# Nanobody substitutions against a Cytophagales porin family protein

The target is a porin family protein from Cytophagales.

Target sequence: MKKVVLTMFVACCAVASFAQGRFSVGPEVALPMGDFADAVGLGIGGTVRYEAPISGNLNWTATAGFLSFMKETAETPFGDVETSATAIPIQGGIKYYFTESFNGFYAAGELGVHLYKVKAELAGESDDASETEFSFAPGVGYHLGSIDIAARYQIAGDGDYLGFRIAYVFGGK

Starting nanobody, numbered sequentially along the chain: QVQLVESGGGLVQAGGSLRLSCAASGFLYLLSPRAWYRQAPGKEREWVAAILSVGTSAKYADSVKGRFTISRDNAKNTVYLQMNSLKPEDTAVYYCYVPLKPEYWGQGTQVTVSA

In silico complex, binder last:
């Protein structure tokens, strides 16, 4: 009895999701900005996204990803300090297409959290720390067929970066 | 926009004690080394103490060893310098320092030790 009800519920939710929206996945390159650029180098990673219509040219998004920022070394009177970071964005947002849904130029905004982990190493000792930051990301992009190209500025405490995403969109026509 | 804010300076008699504080903003500097420097009038800025990790990697200049203690409160992202057995030659402006690229300095806090 309970297994049948759970199975039907899961199947119903899955059908509704596929009928209304599209998944995408793609690599992302992140240029650290401000104070973050002083501590780490270029970020590389990827994001997965679900995007579905709200009304007209307006869609909502749910995005999760992983980014790894290259270490940077600073010489100090106390030895070389190496700093690196990872980020897990978890964000919801909206996209507005200037022509039609899932096609052409769009403006976007995302809100959510970034889970940061920062690692530092000095004189053979290392330590890390984790912080959760609220994040906001205005952005723009272009959706062409099964490809979504985007740039967005991630504002997340001390971990600001400019992100460039190229994604493959499943389920488009 | 890292900001370093020193506090706790003042006037004290020789043999007395003061505790300096340096608060930093942001998670990037939670694990960074933090140091104290001082500059007496007409002299070059000199290193006093540094802390590299919680409680296990403190270093001191020979002139303050045994009298000064550096410590860190990671919950407040604040580093402390406990200065005991103060001497008139400890009179200086004390600066908080983060040795990253670019390096960051606080604005300084005056410590005056009277005979």

All structures and binding effects here are computed predictions, untested by experiment.

## Valine in place of Phe27

Valine in place of the binder's Phe27 is predicted to destabilize the complex. In the parent sequence, this CDR1 ring rests against target Tyr116, Val118, Glu131, Glu133, Asp158 and Gly159. The variant yields no reliable pose, so its contacts are unknown, but valine is probably too short to span that patch. Phe27 stays.

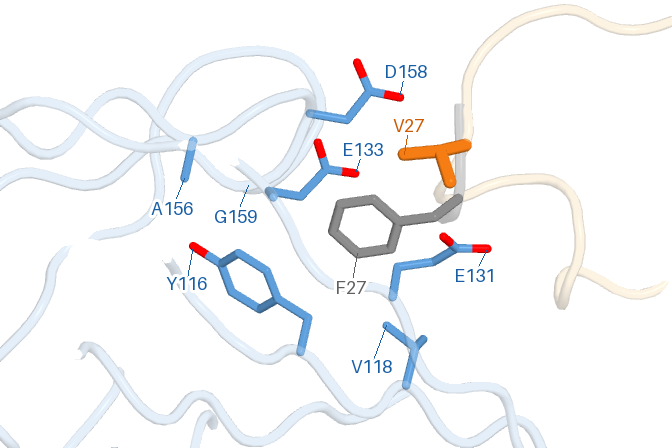
Valine in place of Phe27 near target Tyr116, Val118 and Asp158, with the old side chain gray, the new one orange and target residues blue. Only one of the repeated predictions is pictured each time, with dashes for its possible hydrogen bonds; the text goes by what most predictions agree on, which may be fewer bonds.

## Asparagine in place of Ala50, glutamate in place of Tyr104

Asparagine at binder position 50 and glutamate at 104 together make predicted binding about the same. In CDR2, Asn50 touches target Phe78 as alanine does. In CDR3, Glu104 gives up tyrosine's hydrogen bond to target Asp38, as might be expected between acids. Binder Tyr97 reaches Phe78 while Trp47 leaves it, which may even things out. Neither substitution is kept.

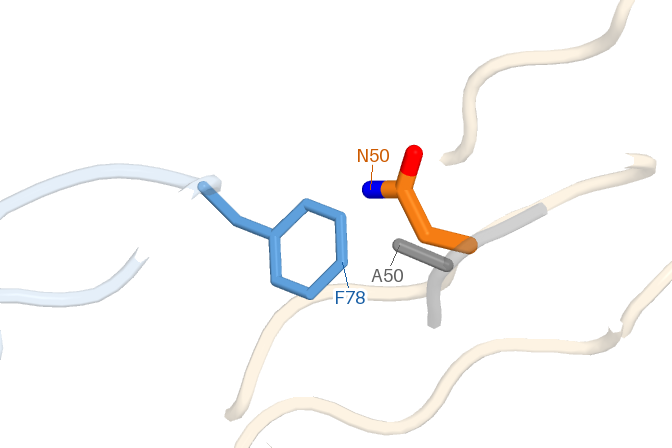
Asparagine in place of Ala50, beside target Phe78.

## Tryptophan in place of Phe27, lysine in place of Leu31

The predicted binding outcome for tryptophan at 27 with lysine at 31, compared with the parent sequence, is a gain. Binder Trp27 covers most of the same patch and adds a hydrogen bond to target Glu133, which phenylalanine's ring cannot donate. Lys31 gives up leucine's contact with target Ala120, stays along Asp127, Asp128 and Ala129, and forms a salt bridge with Asp127.

Both suit an acidic surface, though their contributions cannot be separated. Binder Lys59 also gains a hydrogen bond to the backbone of target Phe78. This variant becomes the parent sequence.

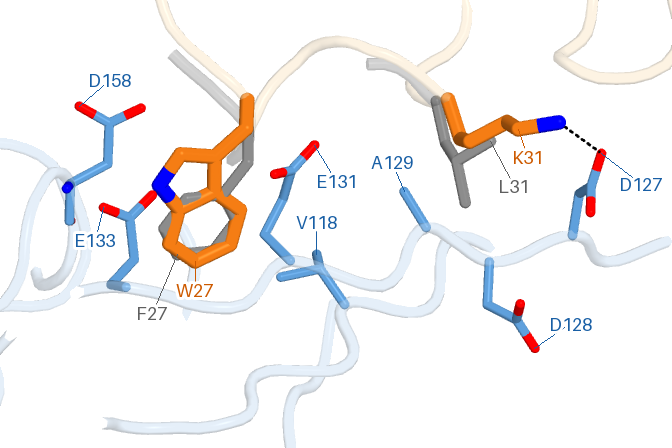
Tryptophan in place of Phe27 and lysine in place of Leu31, with target Asp127, Glu133 and Asp158.

## Glycine in place of Ala50

Per the model, binding moves downward with glycine in place of the binder's Ala50. Without alanine's methyl group, the position has no lasting contact with target Phe78. Binder Tyr97 and Lys59 lose their hold on that residue too, suggesting that the methyl helps seat the target's loop. Ala50 stays.

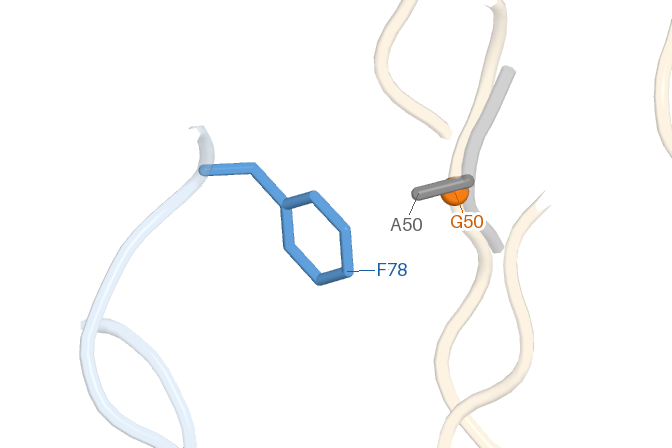
Glycine in place of Ala50, beside target Phe78.

## Methionine in place of Ala50

Relative to the parent sequence, methionine at binder position 50 makes the predicted interaction weaker. Met50 still touches target Phe78, but surrounding contacts disappear: binder Tyr37 with target Pro77, Tyr97 with Thr76, and Lys59 with the Phe78 backbone. The longer side chain may crowd the loop out of position. Alanine is retained.

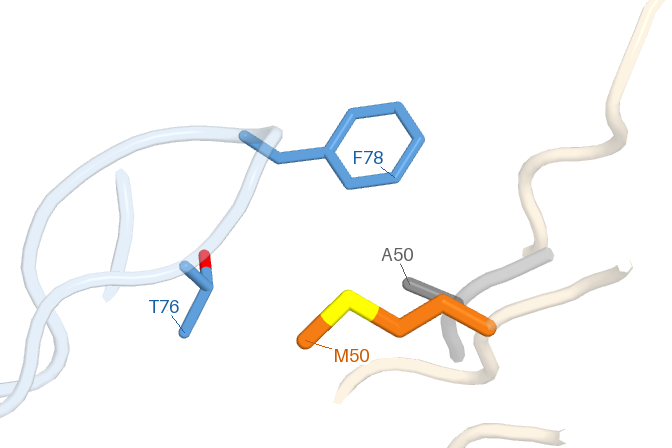
Methionine in place of Ala50, with target Thr76 and Phe78.

## Phenylalanine in place of Trp27 and of Tyr29

With phenylalanine at both 27 and 29, the binder is expected to bind much as before. Phe27 keeps most of tryptophan's packing but loses the hydrogen bond to target Glu133. Tyr29 only grazes target Asp35, and Phe29 finds no stable partner. Binder Lys31 also loses its salt bridge, while Pro33 and Leu52 pick up contacts. The aromatic ring at 27 thus seems more important than its hydrogen bond. The parent sequence stands.

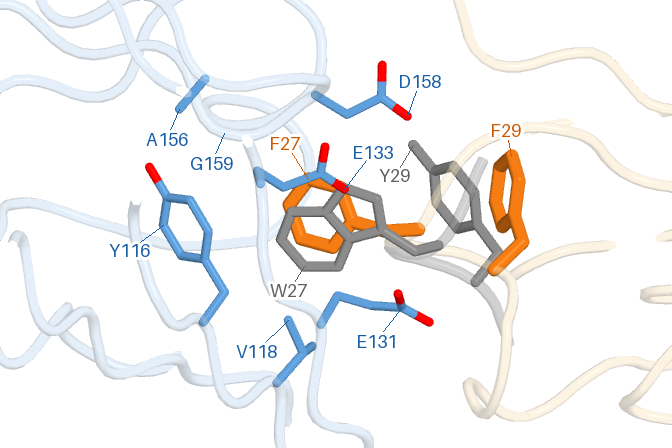
Phenylalanine in place of Trp27 and Tyr29, with target Tyr116, Val118, Glu133 and Asp158.

## Arginine in place of Trp27

Arginine in place of the binder's Trp27 destabilizes the modeled complex. It leaves the patch around target Tyr116 and Val118 and forms salt bridges with Asp35 and Asp160. The pose shifts, and binder Leu28 comes away from target Asp35 and Phe36. Matching charges apparently cannot replace the packing of a broad ring. Trp27 stays.

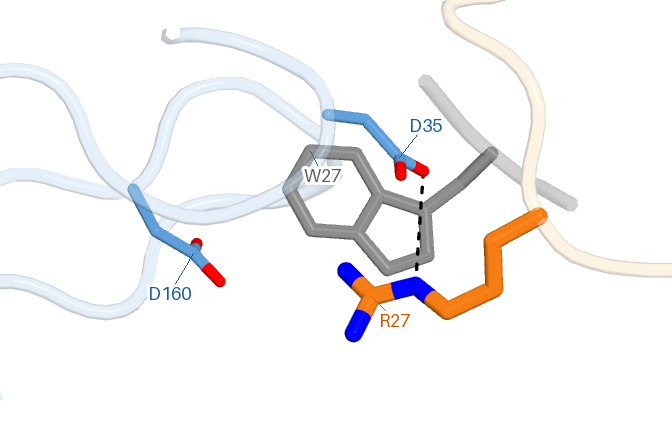
Arginine in place of Trp27 near target Asp35 and Asp160, with the old binder overlaid on the new pose.

## Histidine in place of Trp27

Histidine at binder position 27 makes predicted binding weaker. It too abandons tryptophan's patch, touching only target Asp35. The pose again shifts, with binder Tyr29 moving onto target Phe36 as Leu28 leaves. Histidine is aromatic, but probably too small and polar for a site that accommodates phenylalanine and tryptophan. It is not kept.

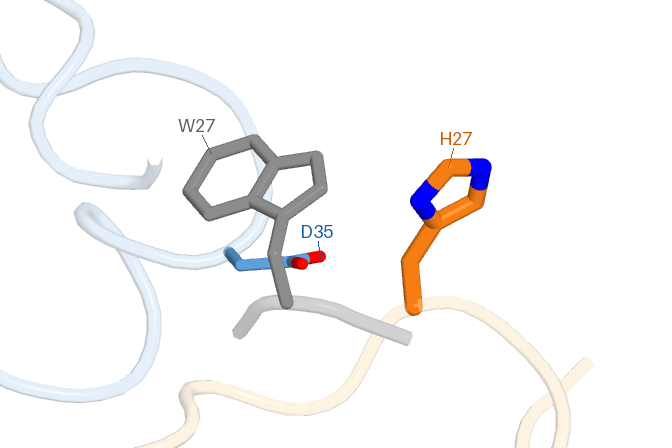
Histidine in place of Trp27 near target Asp35, with the old binder overlaid on the new pose.

## Serine in place of Pro102

Against the parent sequence, the computed binding outcome for serine in place of the binder's Pro102 is a gain. Proline in this CDR3 position only rests against target Asp38, whereas serine keeps the contact and adds a hydrogen bond. Its hydroxyl suits a carboxylate, and removing the proline ring may let the loop settle closer, since binder Lys101 now packs against Asp38 too. Ser102 is carried forward.

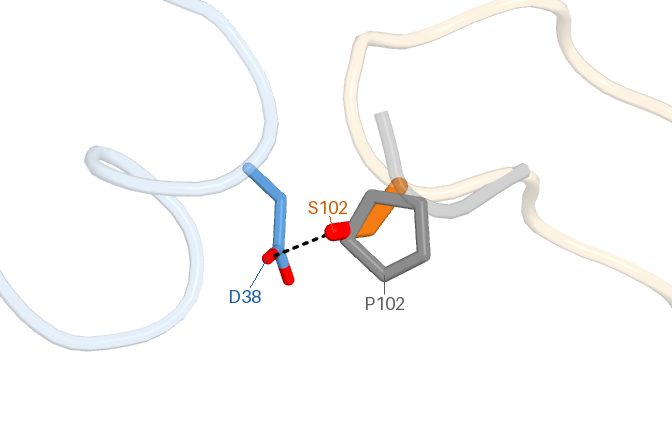
Serine in place of Pro102, beside target Asp38.

## Tryptophan in place of Lys101

In the model, tryptophan in place of the binder's Lys101 moves binding downward. Lysine hydrogen bonds to the backbone of target Ala37, pairs backbone to backbone with Asp38, and lies against Asp38 and Glu72. Tryptophan merely brushes Asp38. A flexible, positive side chain appears to fit this acidic spot better than a bulky ring. Lys101 stays.

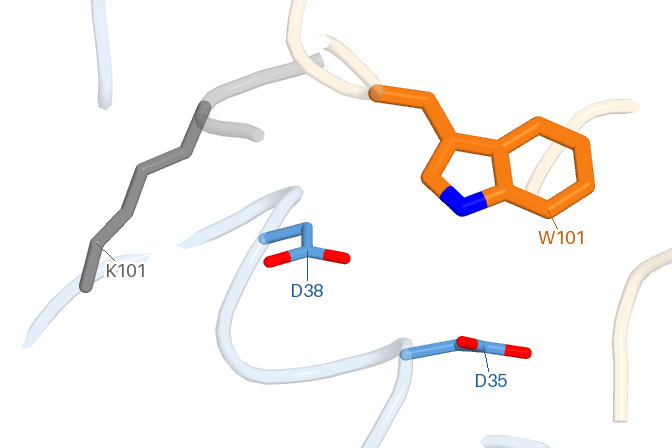
Tryptophan in place of Lys101 near target Asp35 and Asp38, with the old binder overlaid on the new pose.

## Arginine in place of Gly26, alanine in place of Leu100

Relative to the parent sequence, arginine at 26 with alanine at 100 weakens the predicted interaction. Binder Gly26 hardly reaches target Asp158, while arginine forms salt bridges with both Asp35 and Asp158. Ala100 touches target Asp38 instead of leucine's partner, Ala39. Meanwhile, binder Lys31 loses its bonds to target Asp127 and Asp128. The new salt bridges may come at the expense of CDR1's fit, but neither substitution can be singled out. Both are dropped.

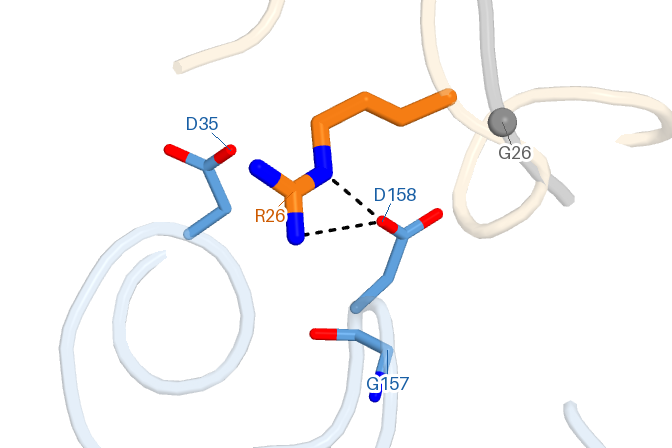
Arginine in place of Gly26, with target Asp35, Gly157 and Asp158.

## Aspartate in place of Lys31

With aspartate in place of Lys31, the binder is expected to hold the target less tightly. Lysine has a salt bridge to target Asp127 and a hydrogen bond to the Asp128 backbone, while aspartate touches only Ala129. It is short and probably repelled by the target's aspartates. Lys31 stays.

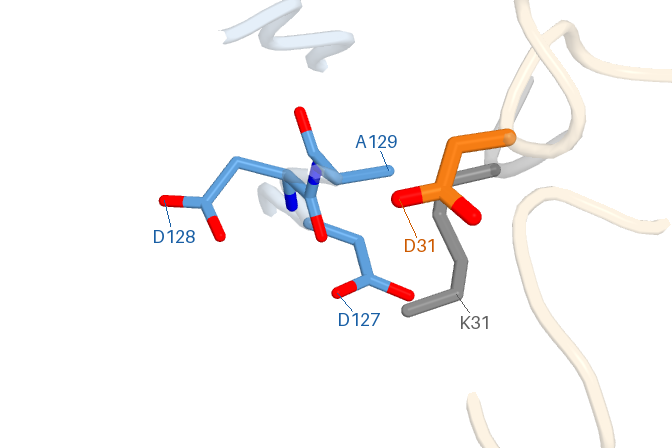
Aspartate in place of Lys31, with target Asp127, Asp128 and Ala129.

## Phenylalanine in place of Leu52, isoleucine in place of Pro99

Phenylalanine at 52 and isoleucine at 99 together are predicted to destabilize the complex severely. In CDR2, binder Phe52 keeps leucine's contact with target Leu122 and adds Phe78. In CDR3, Pro99 lies against target Thr76, Phe78 and Val81, but isoleucine retains only Thr76. Binder Ser102 and Tyr104 also lose packing against target Asp38. Proline may help shape CDR3, although crowding by Phe52 could contribute. Neither is kept.

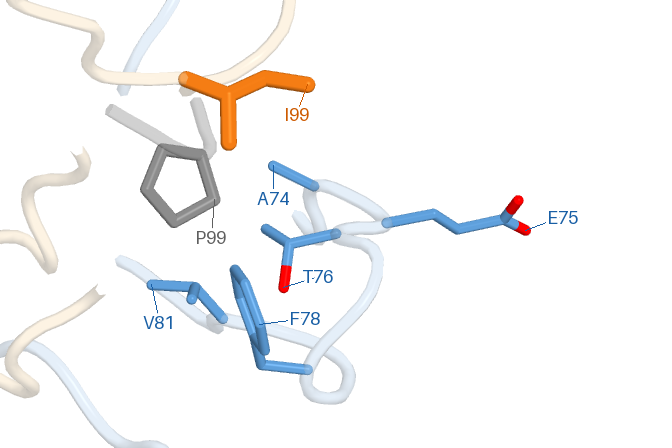
Isoleucine in place of Pro99, with target Thr76, Phe78 and Val81.

## Arginine in place of Ser32, isoleucine in place of Ser102

Arginine at 32 and isoleucine at 102 leave predicted binding essentially no different. Binder Ser32 in CDR1 barely reaches target Ala120, whereas arginine packs against it and hydrogen bonds to Thr83. Ile102 still touches target Asp38 but lacks serine's hydrogen bond, and binder Lys31 loses its salt bridge. Gains and losses may cancel. The parent sequence is unchanged.

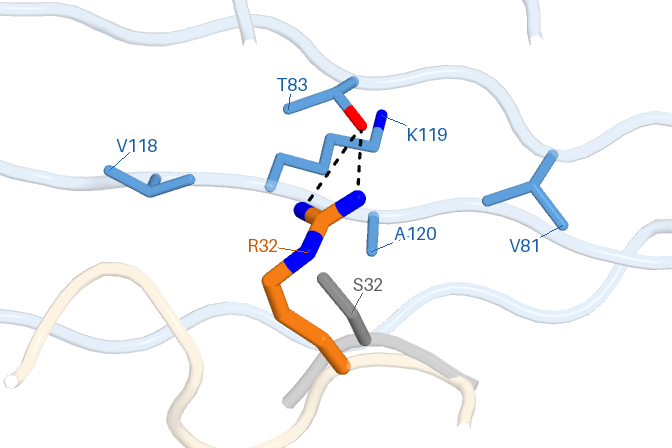
Arginine in place of Ser32, with target Thr83 and Ala120.

## Methionine in place of Ala50, with Ser102 present

The modeled binding outcome for methionine at binder position 50, now in the parent sequence carrying Ser102, is a loss. Met50 reaches target Thr76 as well as alanine's partner, Phe78. However, binder Ala35 loses Phe78 and Pro33 loses target Leu122. Once more, the added bulk seems to displace neighboring contacts. Ala50 stays.

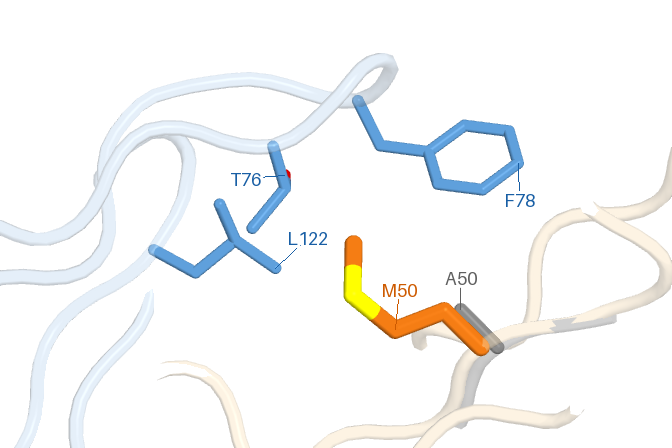
Methionine in place of Ala50, with target Thr76, Phe78 and Leu122.

## Glycine in place of Ser53, phenylalanine in place of Leu100

Per the model, glycine at 53 with phenylalanine at 100 moves binding neither clearly up nor down. Binder position 53 in CDR2 only skims target Asp127 with either residue. Phe100 keeps leucine's contact with target Ala39 and extends to Asp38, where a nonpolar ring probably offers the carboxylate little. Neither substitution is carried forward.

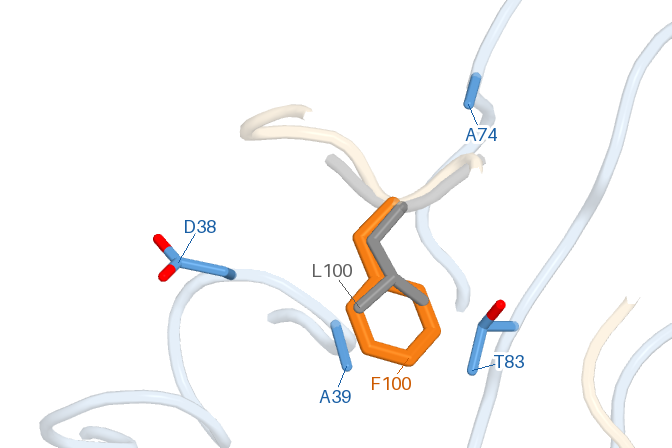
Phenylalanine in place of Leu100, with target Asp38 and Ala39.

## Tryptophan in place of Tyr97

Relative to the parent sequence, tryptophan in place of the binder's Tyr97 makes the predicted interaction much stronger. Tyrosine in this CDR3 position touches target Phe78, while tryptophan spans Thr76, Phe78 and Val81. Its larger ring system likely covers this mostly nonpolar surface more fully.

Elsewhere, binder Lys101 gains a salt bridge to target Glu72, and Ser102 gains a backbone hydrogen bond to Asp38. The improvement comes even though binder Lys31 loses its salt bridge and backbone hydrogen bond. Trp97 joins the parent sequence.

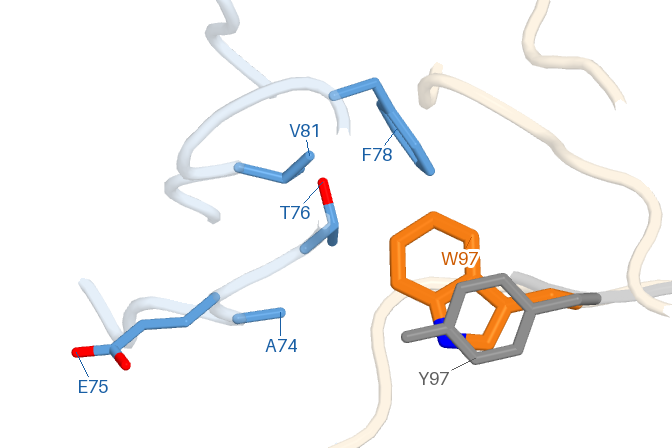
Tryptophan in place of Tyr97, with target Thr76, Phe78 and Val81.

## Isoleucine in place of Lys31

With isoleucine in place of Lys31, the binder is predicted to bind far less avidly. Lysine lies along target Asp127, Asp128 and Ala129. Isoleucine keeps Asp128 but turns toward Val118, Lys119 and Ala120, and binder Trp27 loses a hydrogen bond to target Asp158. The parent sequence already lacks the Lys31 salt bridge, so that cannot explain the drop. Branching close to the backbone may disturb CDR1, though the contacts do not fully account for so large a loss. Lys31 stays.

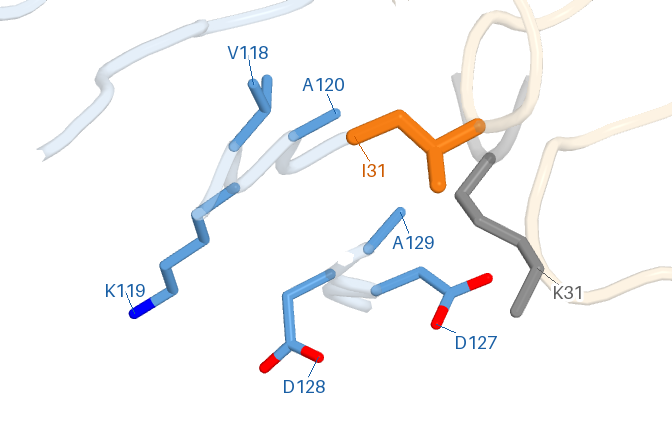
Isoleucine in place of Lys31, with target Val118, Ala120, Asp127 and Asp128.

## What the predictions favor for this target

The best design carries Trp27, Lys31, Trp97 and Ser102. It has a confidently modeled interface and is predicted to bind far better than the starting nanobody.

Final sequence: QVQLVESGGGLVQAGGSLRLSCAASGWLYLKSPRAWYRQAPGKEREWVAAILSVGTSAKYADSVKGRFTISRDNAKNTVYLQMNSLKPEDTAVYYCWVPLKSEYWGQGTQVTVSA

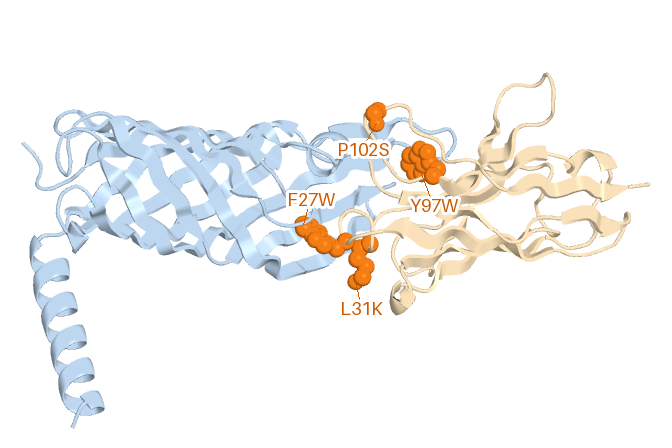
The final complex, with the target pale blue, the binder pale orange and side chains that differ from the start as orange spheres.

The predictions favor a large aromatic ring at binder position 27, tryptophan or phenylalanine, against target Tyr116, Val118 and the adjacent acids. They also favor tryptophan at 97, across target Thr76, Phe78 and Val81. Around that same loop, binder position 50 is best kept small, with alanine preferred to glycine or methionine, and Leu52 and Pro99 are safest left in place.

Along the target's acidic surfaces, the models favor lysine at binder position 31 by Asp127 and Asp128, lysine at 101 by Glu72, and serine at 102 to hydrogen bond with Asp38. They disfavor valine, histidine or arginine at 27, aspartate or isoleucine at 31, and tryptophan at 101. Despite the target's many acids, new salt bridges bring no predicted benefit in the variants where established packing is lost.